Target, a bacterial phosphoribosylpyrophosphate synthetase (possibly a single domain of it): MSIHAYRTVAEAVRALEQRGFTANFELIGKTFRAVESGKTFAPGDLTIVEHHRFEGASDPEELAVVYAIQAKDGTRGTLVDAYGVYANPDLSAFLKDVSIQEDRAA

Starting binder, a nanobody of 117 residues: QVQLVESGGGLVQSGDSLRLSCTASGRISRFLYMGWYRQAPGKRRELVADITKSDNTDYADSVKGRFTISRDNTKDTVYLQMNSLKPEDTAVYYCNAASLKYSRKYWGKGTQVTVSS

Co-folded model of the target and the binder:
């Protein structure tokens, strides 16, 4: 796994978009979708390619993780998720069933 | 459910200034960041400037010294002051934000800026 030391969530999202993760993923209710296309996805359609966690270096109330996600249909995008006081339990439940790419194995 | 509405675009001449505004339907003090991207015809969307919750700013090299991002939390508005405009600044300018609540990123519909030579 390459570790990129981003200072902020915005920096991480921007870097991932430049690498081709340009779709904007979100969960509305229990529906996970790419905003631009309106296409919806089940957890089995998705793979988390990498993630970046933010704590300590930013505002303590900004506990976040940025995911790079690839869908089976070729859609690649980003998702910003909160942990701590703003955690979204529906999104956490959804992501439990999403495959995590085995990182470069070493 | 946050909506972002851009305004202030238009047709101007090279060397002119414009100020773009982006007003949110929610409290911007709670956003992780807000910023501006632009997209010219036939090009990929690119960062112009962003500002974090802690007031850290970042700018594309092509606009440093000419553009300034700022925000007014009492009006839930972020601004992009664009000075010394050039024809290559012609693009649709999009407001962008990320919110911790609901773990969402938002985009406005864009405002056209056209700079004639």
């Amino acid at each position: 796994m390459s570790i990129h030391a981003y200072r902020t969530v915005a920096e991480a999202v921007r870097a991932l978009e430049q690498r081709g993760f340009t779709a904007n993923f979100e969960l509305i209710g229990k529906t996970f979708r790419a905003v631009e296309s309106g296409k919806t996805f089940a957890p089995g359609d998705l793979t988390i390619v990498e993630h970046h966690r933010f704590e300590g270096a930013s505002d303590p109330e900004e506990l976040a993780v940025v995911y790079a996600i690839q869908a089976k249909d070729g859609t690649r995008g980003t998702l910003v998720d909160a942990y701590g006081v703003y955690a979204n339990p529906d999104l956490s439940a959804f992501l439990k069933d999403v495959s995590i790419q085995e990182d470069r194995a070493a | 459910q946050v909506q972002l509405v851009e305004s202030g675009g238009g047709l101007v001449q090279s060397g002119d200034s414009l100020r773009l505004s982006c007003t949110a339907s929610g409290r911007i003090s709670r956003f992780l960041y807000m910023g501006w991207y632009r997209q010219a015809p036939g090009k990929r969307r690119e960062l112009v400037a962003d500002i974090t919750k802690s007031d850290n700013t970042d700018y594309a090299d092509s606009v440093k010294g000419r553009f300034t991002i700022s925000r007014d939390n009492t009006k839930d508005t972020v601004y992009l002051q664009m000075n010394s405009l050039k024809p290559e600044d012609t693009a649709v300018y999009y407001c962008n934000a990320a919110s911790l609540k609901y773990s969402r990123k938002y985009w406005g519909k864009g405002t056209q800026v056209t700079v004639s030579s």

The target site combines a helical face bearing Val9, Ala10, Val13 and Arg14, strands bearing Asn24, Glu26, Ile28 and Val80, and an acidic loop containing Asp59, Glu61 and Glu62. The starting nanobody meets the helix through CDR1, CDR2 and the framework, the acidic loop mainly through CDR2, and the strands through CDR3. Residues are numbered sequentially along each chain, not by an antibody scheme. All structures and effects on binding described here are computed, and none has been checked by experiment.

The first candidate carries Ser54Asp in CDR2, and the modelled interface deteriorates. Ser54 only grazes the target's Asp59, and with aspartate the nanobody cannot be placed reliably. Repulsion between neighbouring carboxylates is a plausible cause. The starting design remains the running best.

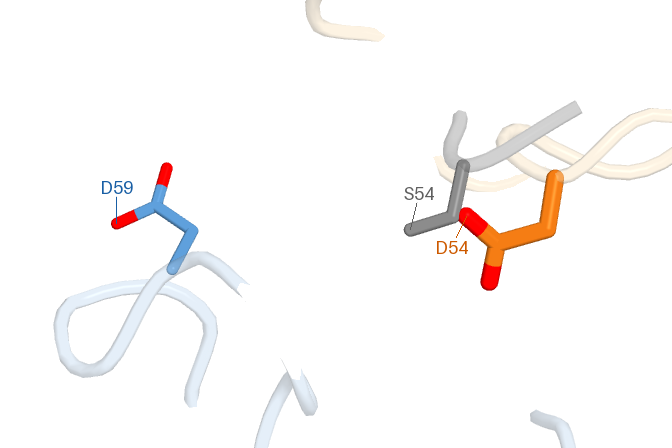
Ser54Asp beside target Asp59, with the old side chain in gray, the new one in orange and target residues in blue. These views use one predicted model apiece and draw its polar contacts as dashes; the discussion ignores those that don't recur across predictions.

Arg104Leu, in CDR3, is predicted to weaken binding. Arg104 lies against the target's Glu26 and Ile28, whereas the leucine variant has no dependable binding mode. Leucine could suit Ile28, but it probably lacks the reach and positive charge that complement Glu26.

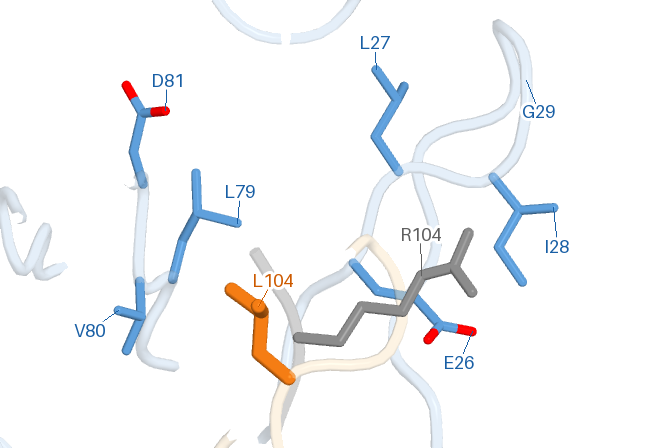
Arg104Leu with nearby target residues, including Glu26, Ile28 and Val80.

Combining Asp58Tyr in CDR2 with Lys105Arg in CDR3 gives a large predicted gain. Tyr58 trades the aspartate's salt bridge with target Arg14 for packing against the same residue, a common arrangement for an aromatic ring and an arginine. Arg105 keeps the lysine's hydrogen bonds to target Thr78 and the Asn24 side chain, and its contact with Val80, but gives up Val13 and the backbone bond to Asn24. Elsewhere, binder Tyr37 gains a hydrogen bond to target Glu17, binder Lys53 pairs with Glu62, and binder Arg104 stops packing against Glu26. The gain cannot be divided between the two substitutions, and both enter the running best.

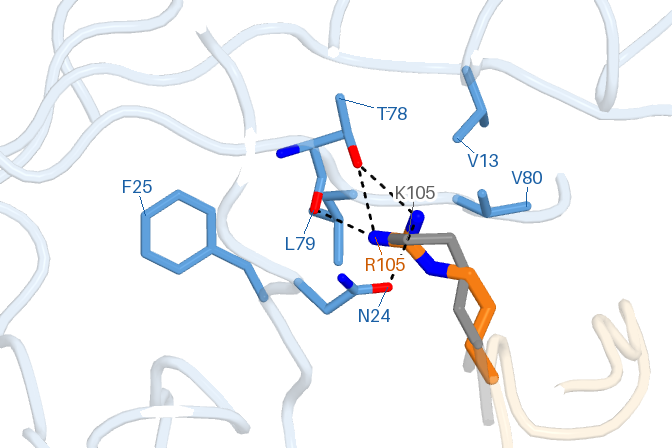
Lys105Arg with nearby target residues, including Val13, Asn24, Thr78 and Val80.

Thr52Arg in CDR2 together with Ser103Ala in CDR3 brings a predicted loss. Where the threonine sits at the margin of target Thr8 and Ala10, Arg52 forms a hydrogen bond to Thr8 and a salt bridge with Glu11. Ala103, however, lacks the hydroxyl that bonds to target Asp81. The binder's Asp50 also loses its salt bridge with Arg14, Tyr37 its bond to Glu17, and Leu32 its contact with Glu62. The new interactions seem not to repay these losses, although either substitution could be responsible.

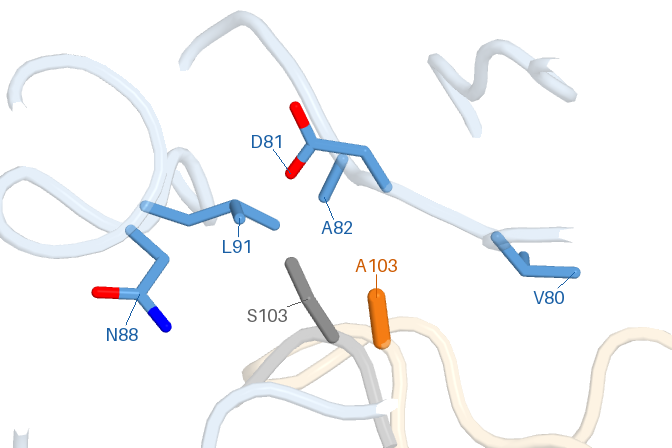
Ser103Ala with nearby target residues, including Val80, Asp81 and Ala82.

With Arg105Phe, the modelled interface deteriorates. The ring still rests on target Asn24 and Val80, but it cannot reproduce the arginine's hydrogen bonds to Asn24 and Thr78. Binder Lys53 and Ser103 also lose their links to Glu62 and Asp81, respectively. Bulk alone appears insufficient at this partly polar spot.

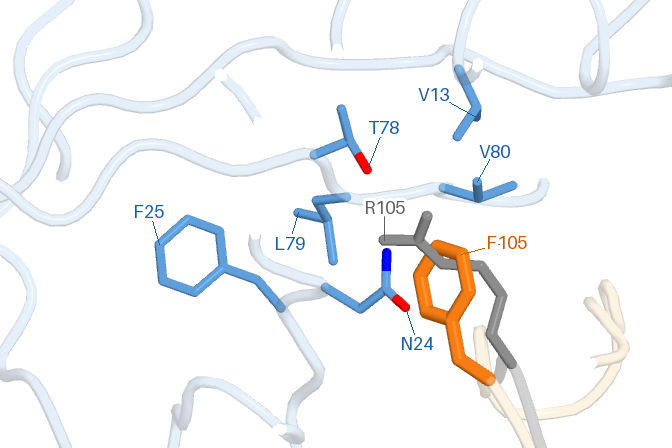
Arg105Phe with nearby target residues, including Asn24, Thr78 and Val80.

Lys53Arg, in CDR2, leaves predicted binding essentially unchanged. Both side chains form salt bridges with the target's Asp59 and Glu62, so in this setting either positive group seems to serve. The running best keeps its lysine.

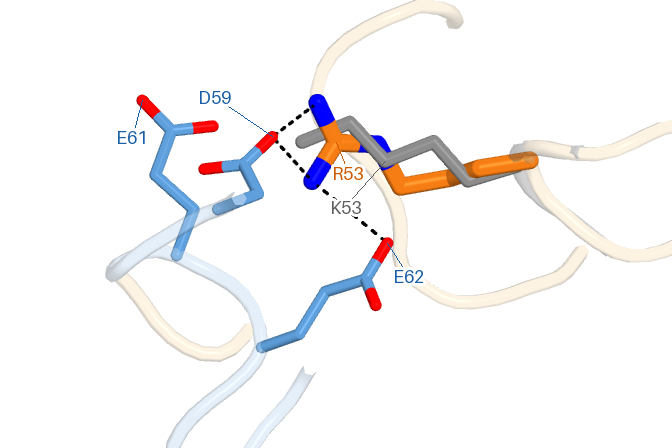
Lys53Arg beside target Asp59, Glu61 and Glu62.

A large predicted loss follows Asp50Trp in CDR2. Asp50 forms a salt bridge with target Arg14, and the tryptophan variant yields no reliable model of the complex. The substitution removes a complementary charge and adds a large ring that may crowd the helix, and either could account for the result.

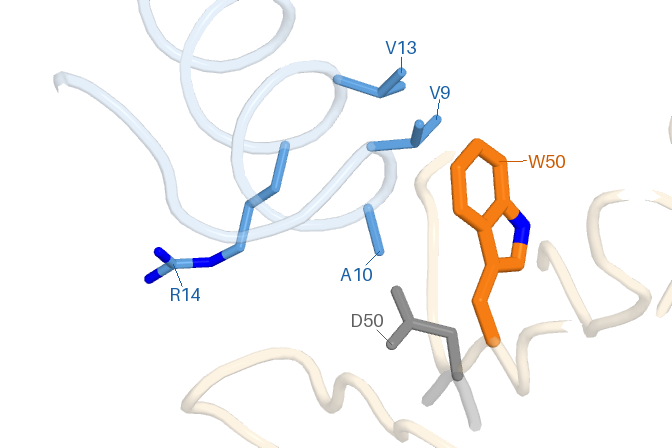
Asp50Trp beside target Val9, Ala10, Val13 and Arg14.

Arg105Thr is predicted to weaken binding substantially. The arginine's hydrogen bonds and packing around target Asn24, Thr78 and Val80 give way to faint contact with Asn24 and Glu26, and binder Trp107 no longer rests on Asn24. Threonine is polar but presumably too short. Taken with the phenylalanine result, this suggests that the position needs both length and a hydrogen-bonding tip.

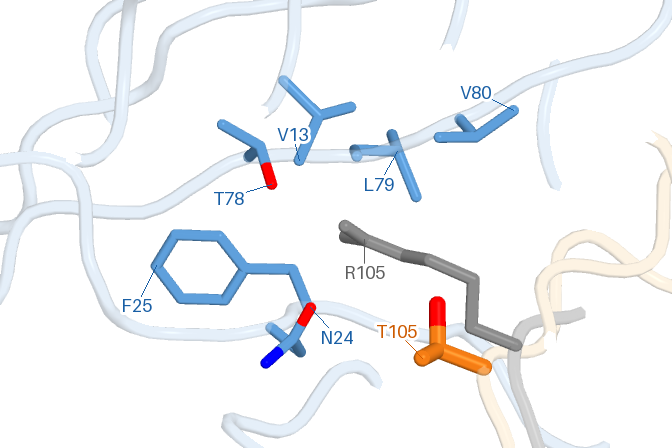
Arg105Thr with nearby target residues, including Asn24, Thr78 and Val80.

With Ala98Phe in CDR3, the modelled interface improves. The alanine makes no consistent contact, while the phenylalanine reaches target Val80, plausibly covering nonpolar surface that the smaller residue leaves open. Binder Ser54 gains hydrogen bonds to target Asp59 and the Ser58 backbone, and binder Arg104 returns to Glu26. In exchange, binder Tyr37 stops packing against Glu17, and Lys53 loses its salt bridges with Asp59 and Glu62. Phe98 joins Tyr58 and Arg105 in the running best.

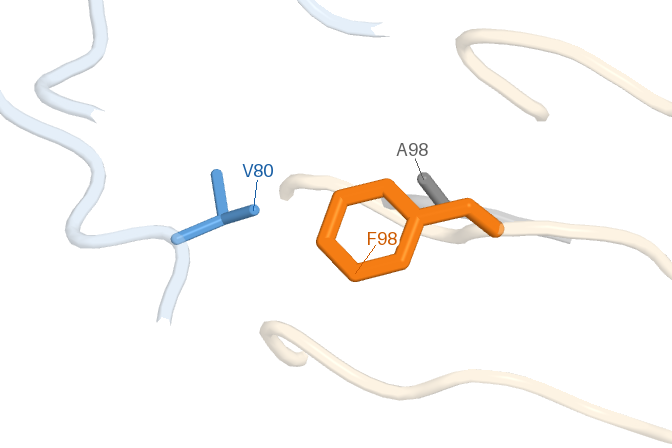
Ala98Phe beside target Val80.

Tyr58Glu produces a large predicted loss. Like the tyrosine, the glutamate lies against target Arg14, but it forms no salt bridge there despite its opposite charge. Binder Ser54 loses its bond to Asp59, while Arg105 gains a salt bridge with Glu17 and packs against Asn24. These contacts do not readily explain so large an effect, though the ring may offer Arg14 a broader surface than a flexible acid does.

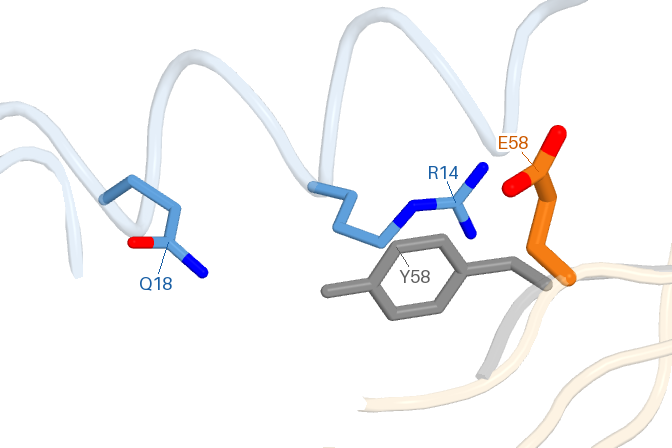
Tyr58Glu beside target Arg14 and Gln18.

Lys53Arg, now made with Phe98 present, is predicted to strengthen binding. Here the lysine pairs with target Glu61 and merely rests against Asp59, whereas the arginine forms salt bridges with both and also packs along Glu61. Binder Ser54 gives up its bond to Asp59. The broad guanidinium group seems better able to span the acids in this arrangement, which may be why a previously neutral substitution now matters. Arg53 is carried into the running best.

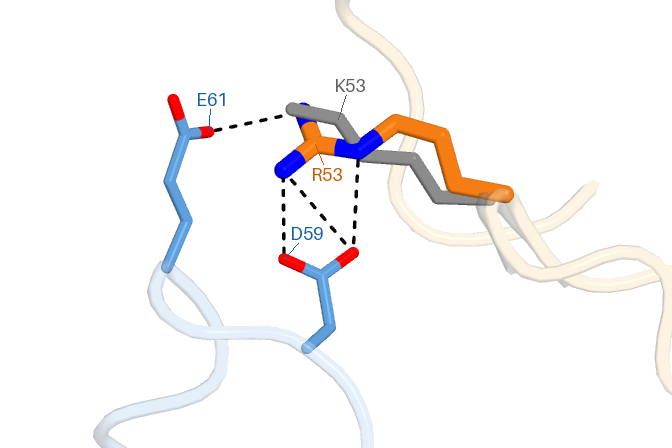
Lys53Arg beside target Asp59 and Glu61.

When Tyr33Phe in CDR1 is paired with Tyr58Val, the modelled interface deteriorates sharply. Phe33 retains the tyrosine's contact with target Ala10 but not with Val9. Val58 still touches Arg14, against which binder Asp50 now also packs, but it cannot make the hydrogen bond to target Gln18 that Tyr58 forms in the running best. Both positions lose a hydroxyl and one loses its ring, so the cost cannot be assigned to either alone.

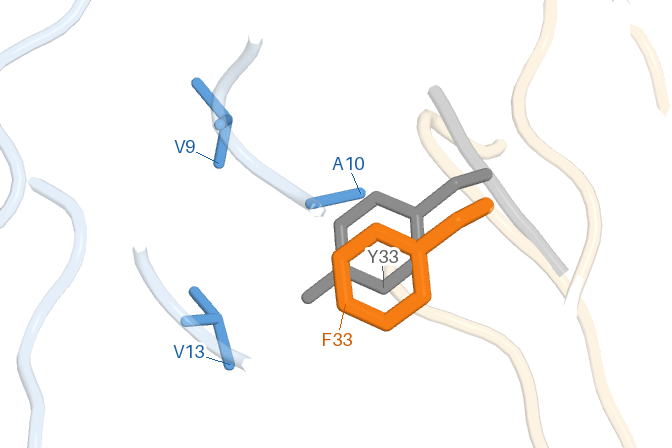
Tyr33Phe beside target Val9, Ala10 and Val13.

Ser103Val is predicted to weaken binding considerably. At this stage the serine only brushes target Glu26, Val80 and Ala82. Valine makes firmer contact with Val80, but the binder's neighbouring Arg104 loses a salt bridge with Glu26. The branched side chain may shift CDR3 enough to spoil a more valuable interaction next door.

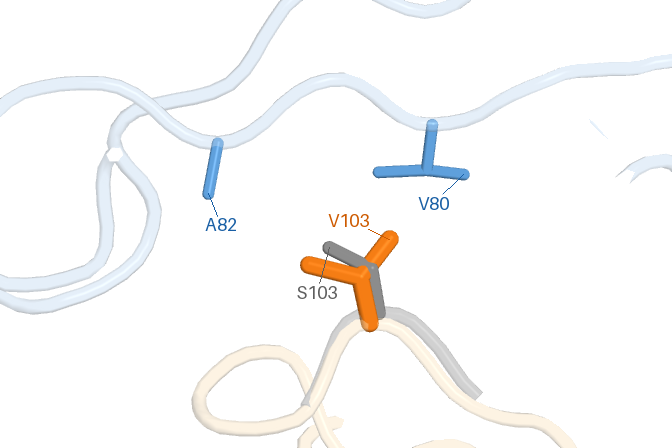
Ser103Val beside target Val80 and Ala82.

Restoring two starting residues through Arg53Lys and Tyr58Asp gives a large predicted loss. Lys53 keeps the salt bridge with target Glu61 and touches Glu62, but no longer pairs with Asp59. Asp58 forms a salt bridge with Arg14, yet it lacks the bond to Gln18 and sits close to the like charge of target Glu11. Binder Ser54 bonds to Glu62 in place of the Ser58 backbone. The earlier single substitutions at these positions suggest that both reversions contribute.

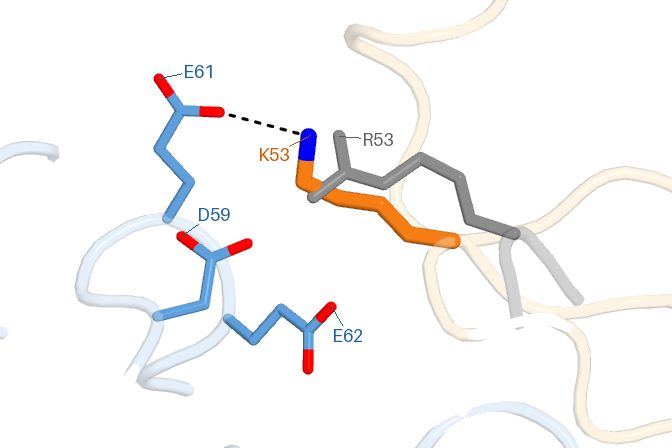
Arg53Lys beside target Asp59, Glu61 and Glu62.

The modelled interface deteriorates markedly with Tyr33Ser and Ser103Asn together. No trustworthy binding mode emerges, so the new residues' contacts are unknown. Ser33 removes the ring that covers target Val9 and Ala10, while Asn103 enlarges a position that already tolerates valine poorly. Either change could be the cause.

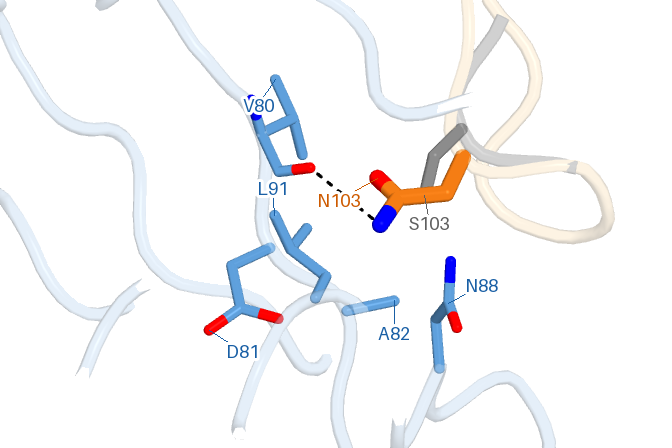
Ser103Asn with nearby target residues, including Val80, Asp81 and Ala82.

Arg53His results in a predicted loss. Histidine, which is shorter and mostly uncharged at neutral pH, makes only glancing contact with target Asp59 and Glu61 in place of the salt bridges. Binder Ser54 shifts its hydrogen bond from the Ser58 backbone to Asp59, and binder Tyr58 loses its bond to Gln18. Reach and a full positive charge both appear useful here.

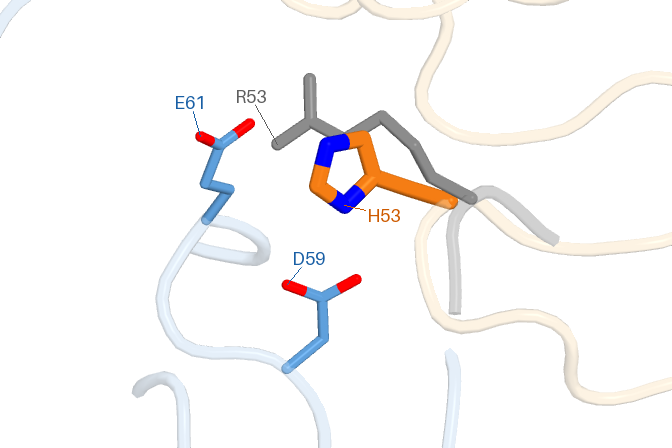
Arg53His beside target Asp59 and Glu61.

The best design overall carries Lys53Arg, Asp58Tyr, Ala98Phe and Lys105Arg. It shows a large predicted gain over the starting nanobody, although confidence in its modelled interface is only moderate.

Final sequence: QVQLVESGGGLVQSGDSLRLSCTASGRISRFLYMGWYRQAPGKRRELVADITRSDNTYYADSVKGRFTISRDNTKDTVYLQMNSLKPEDTAVYYCNAFSLKYSRRYWGKGTQVTVSS

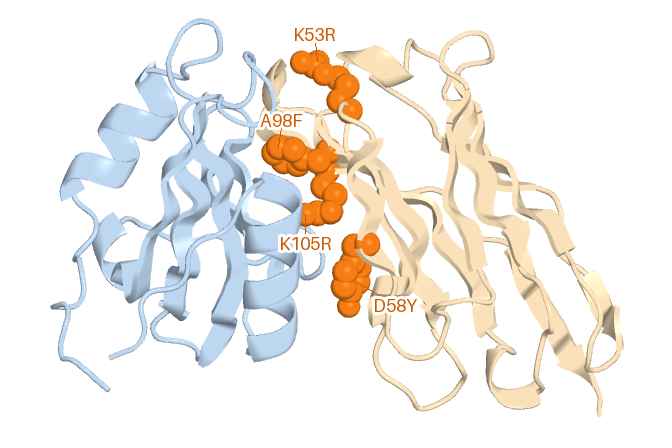
The final complex, with the target in pale blue, the binder in pale orange and the side chains that differ from the start as orange spheres.

At the target's helix, the predictions favor surrounding Arg14 with an acid at binder position 50 and a tyrosine at 58, which also reaches Gln18. Binder Leu47 adds packing against Arg14, Tyr37 bonds to Glu17, and Leu32 and Tyr33 cover the surface around Val9 and Ala10, although none of these is varied on its own. At the acidic loop, the predictions favor a long cation at position 53, with arginine preferred once Phe98 is present. Along the strands, they favor phenylalanine at 98 against Val80, a small serine at 103, arginine at 104 facing Glu26, and a long hydrogen-bond donor at 105 facing Asn24. Binder Leu100 and Lys101 complete the interface against target Tyr86.

The predictions disfavor acids at binder positions 54 and 58, tryptophan at 50, histidine at 53, valine at 103, leucine at 104, and a short or purely nonpolar residue at 105. A new local contact is best judged together with what it displaces, since several candidates gain one while the modelled interface as a whole deteriorates.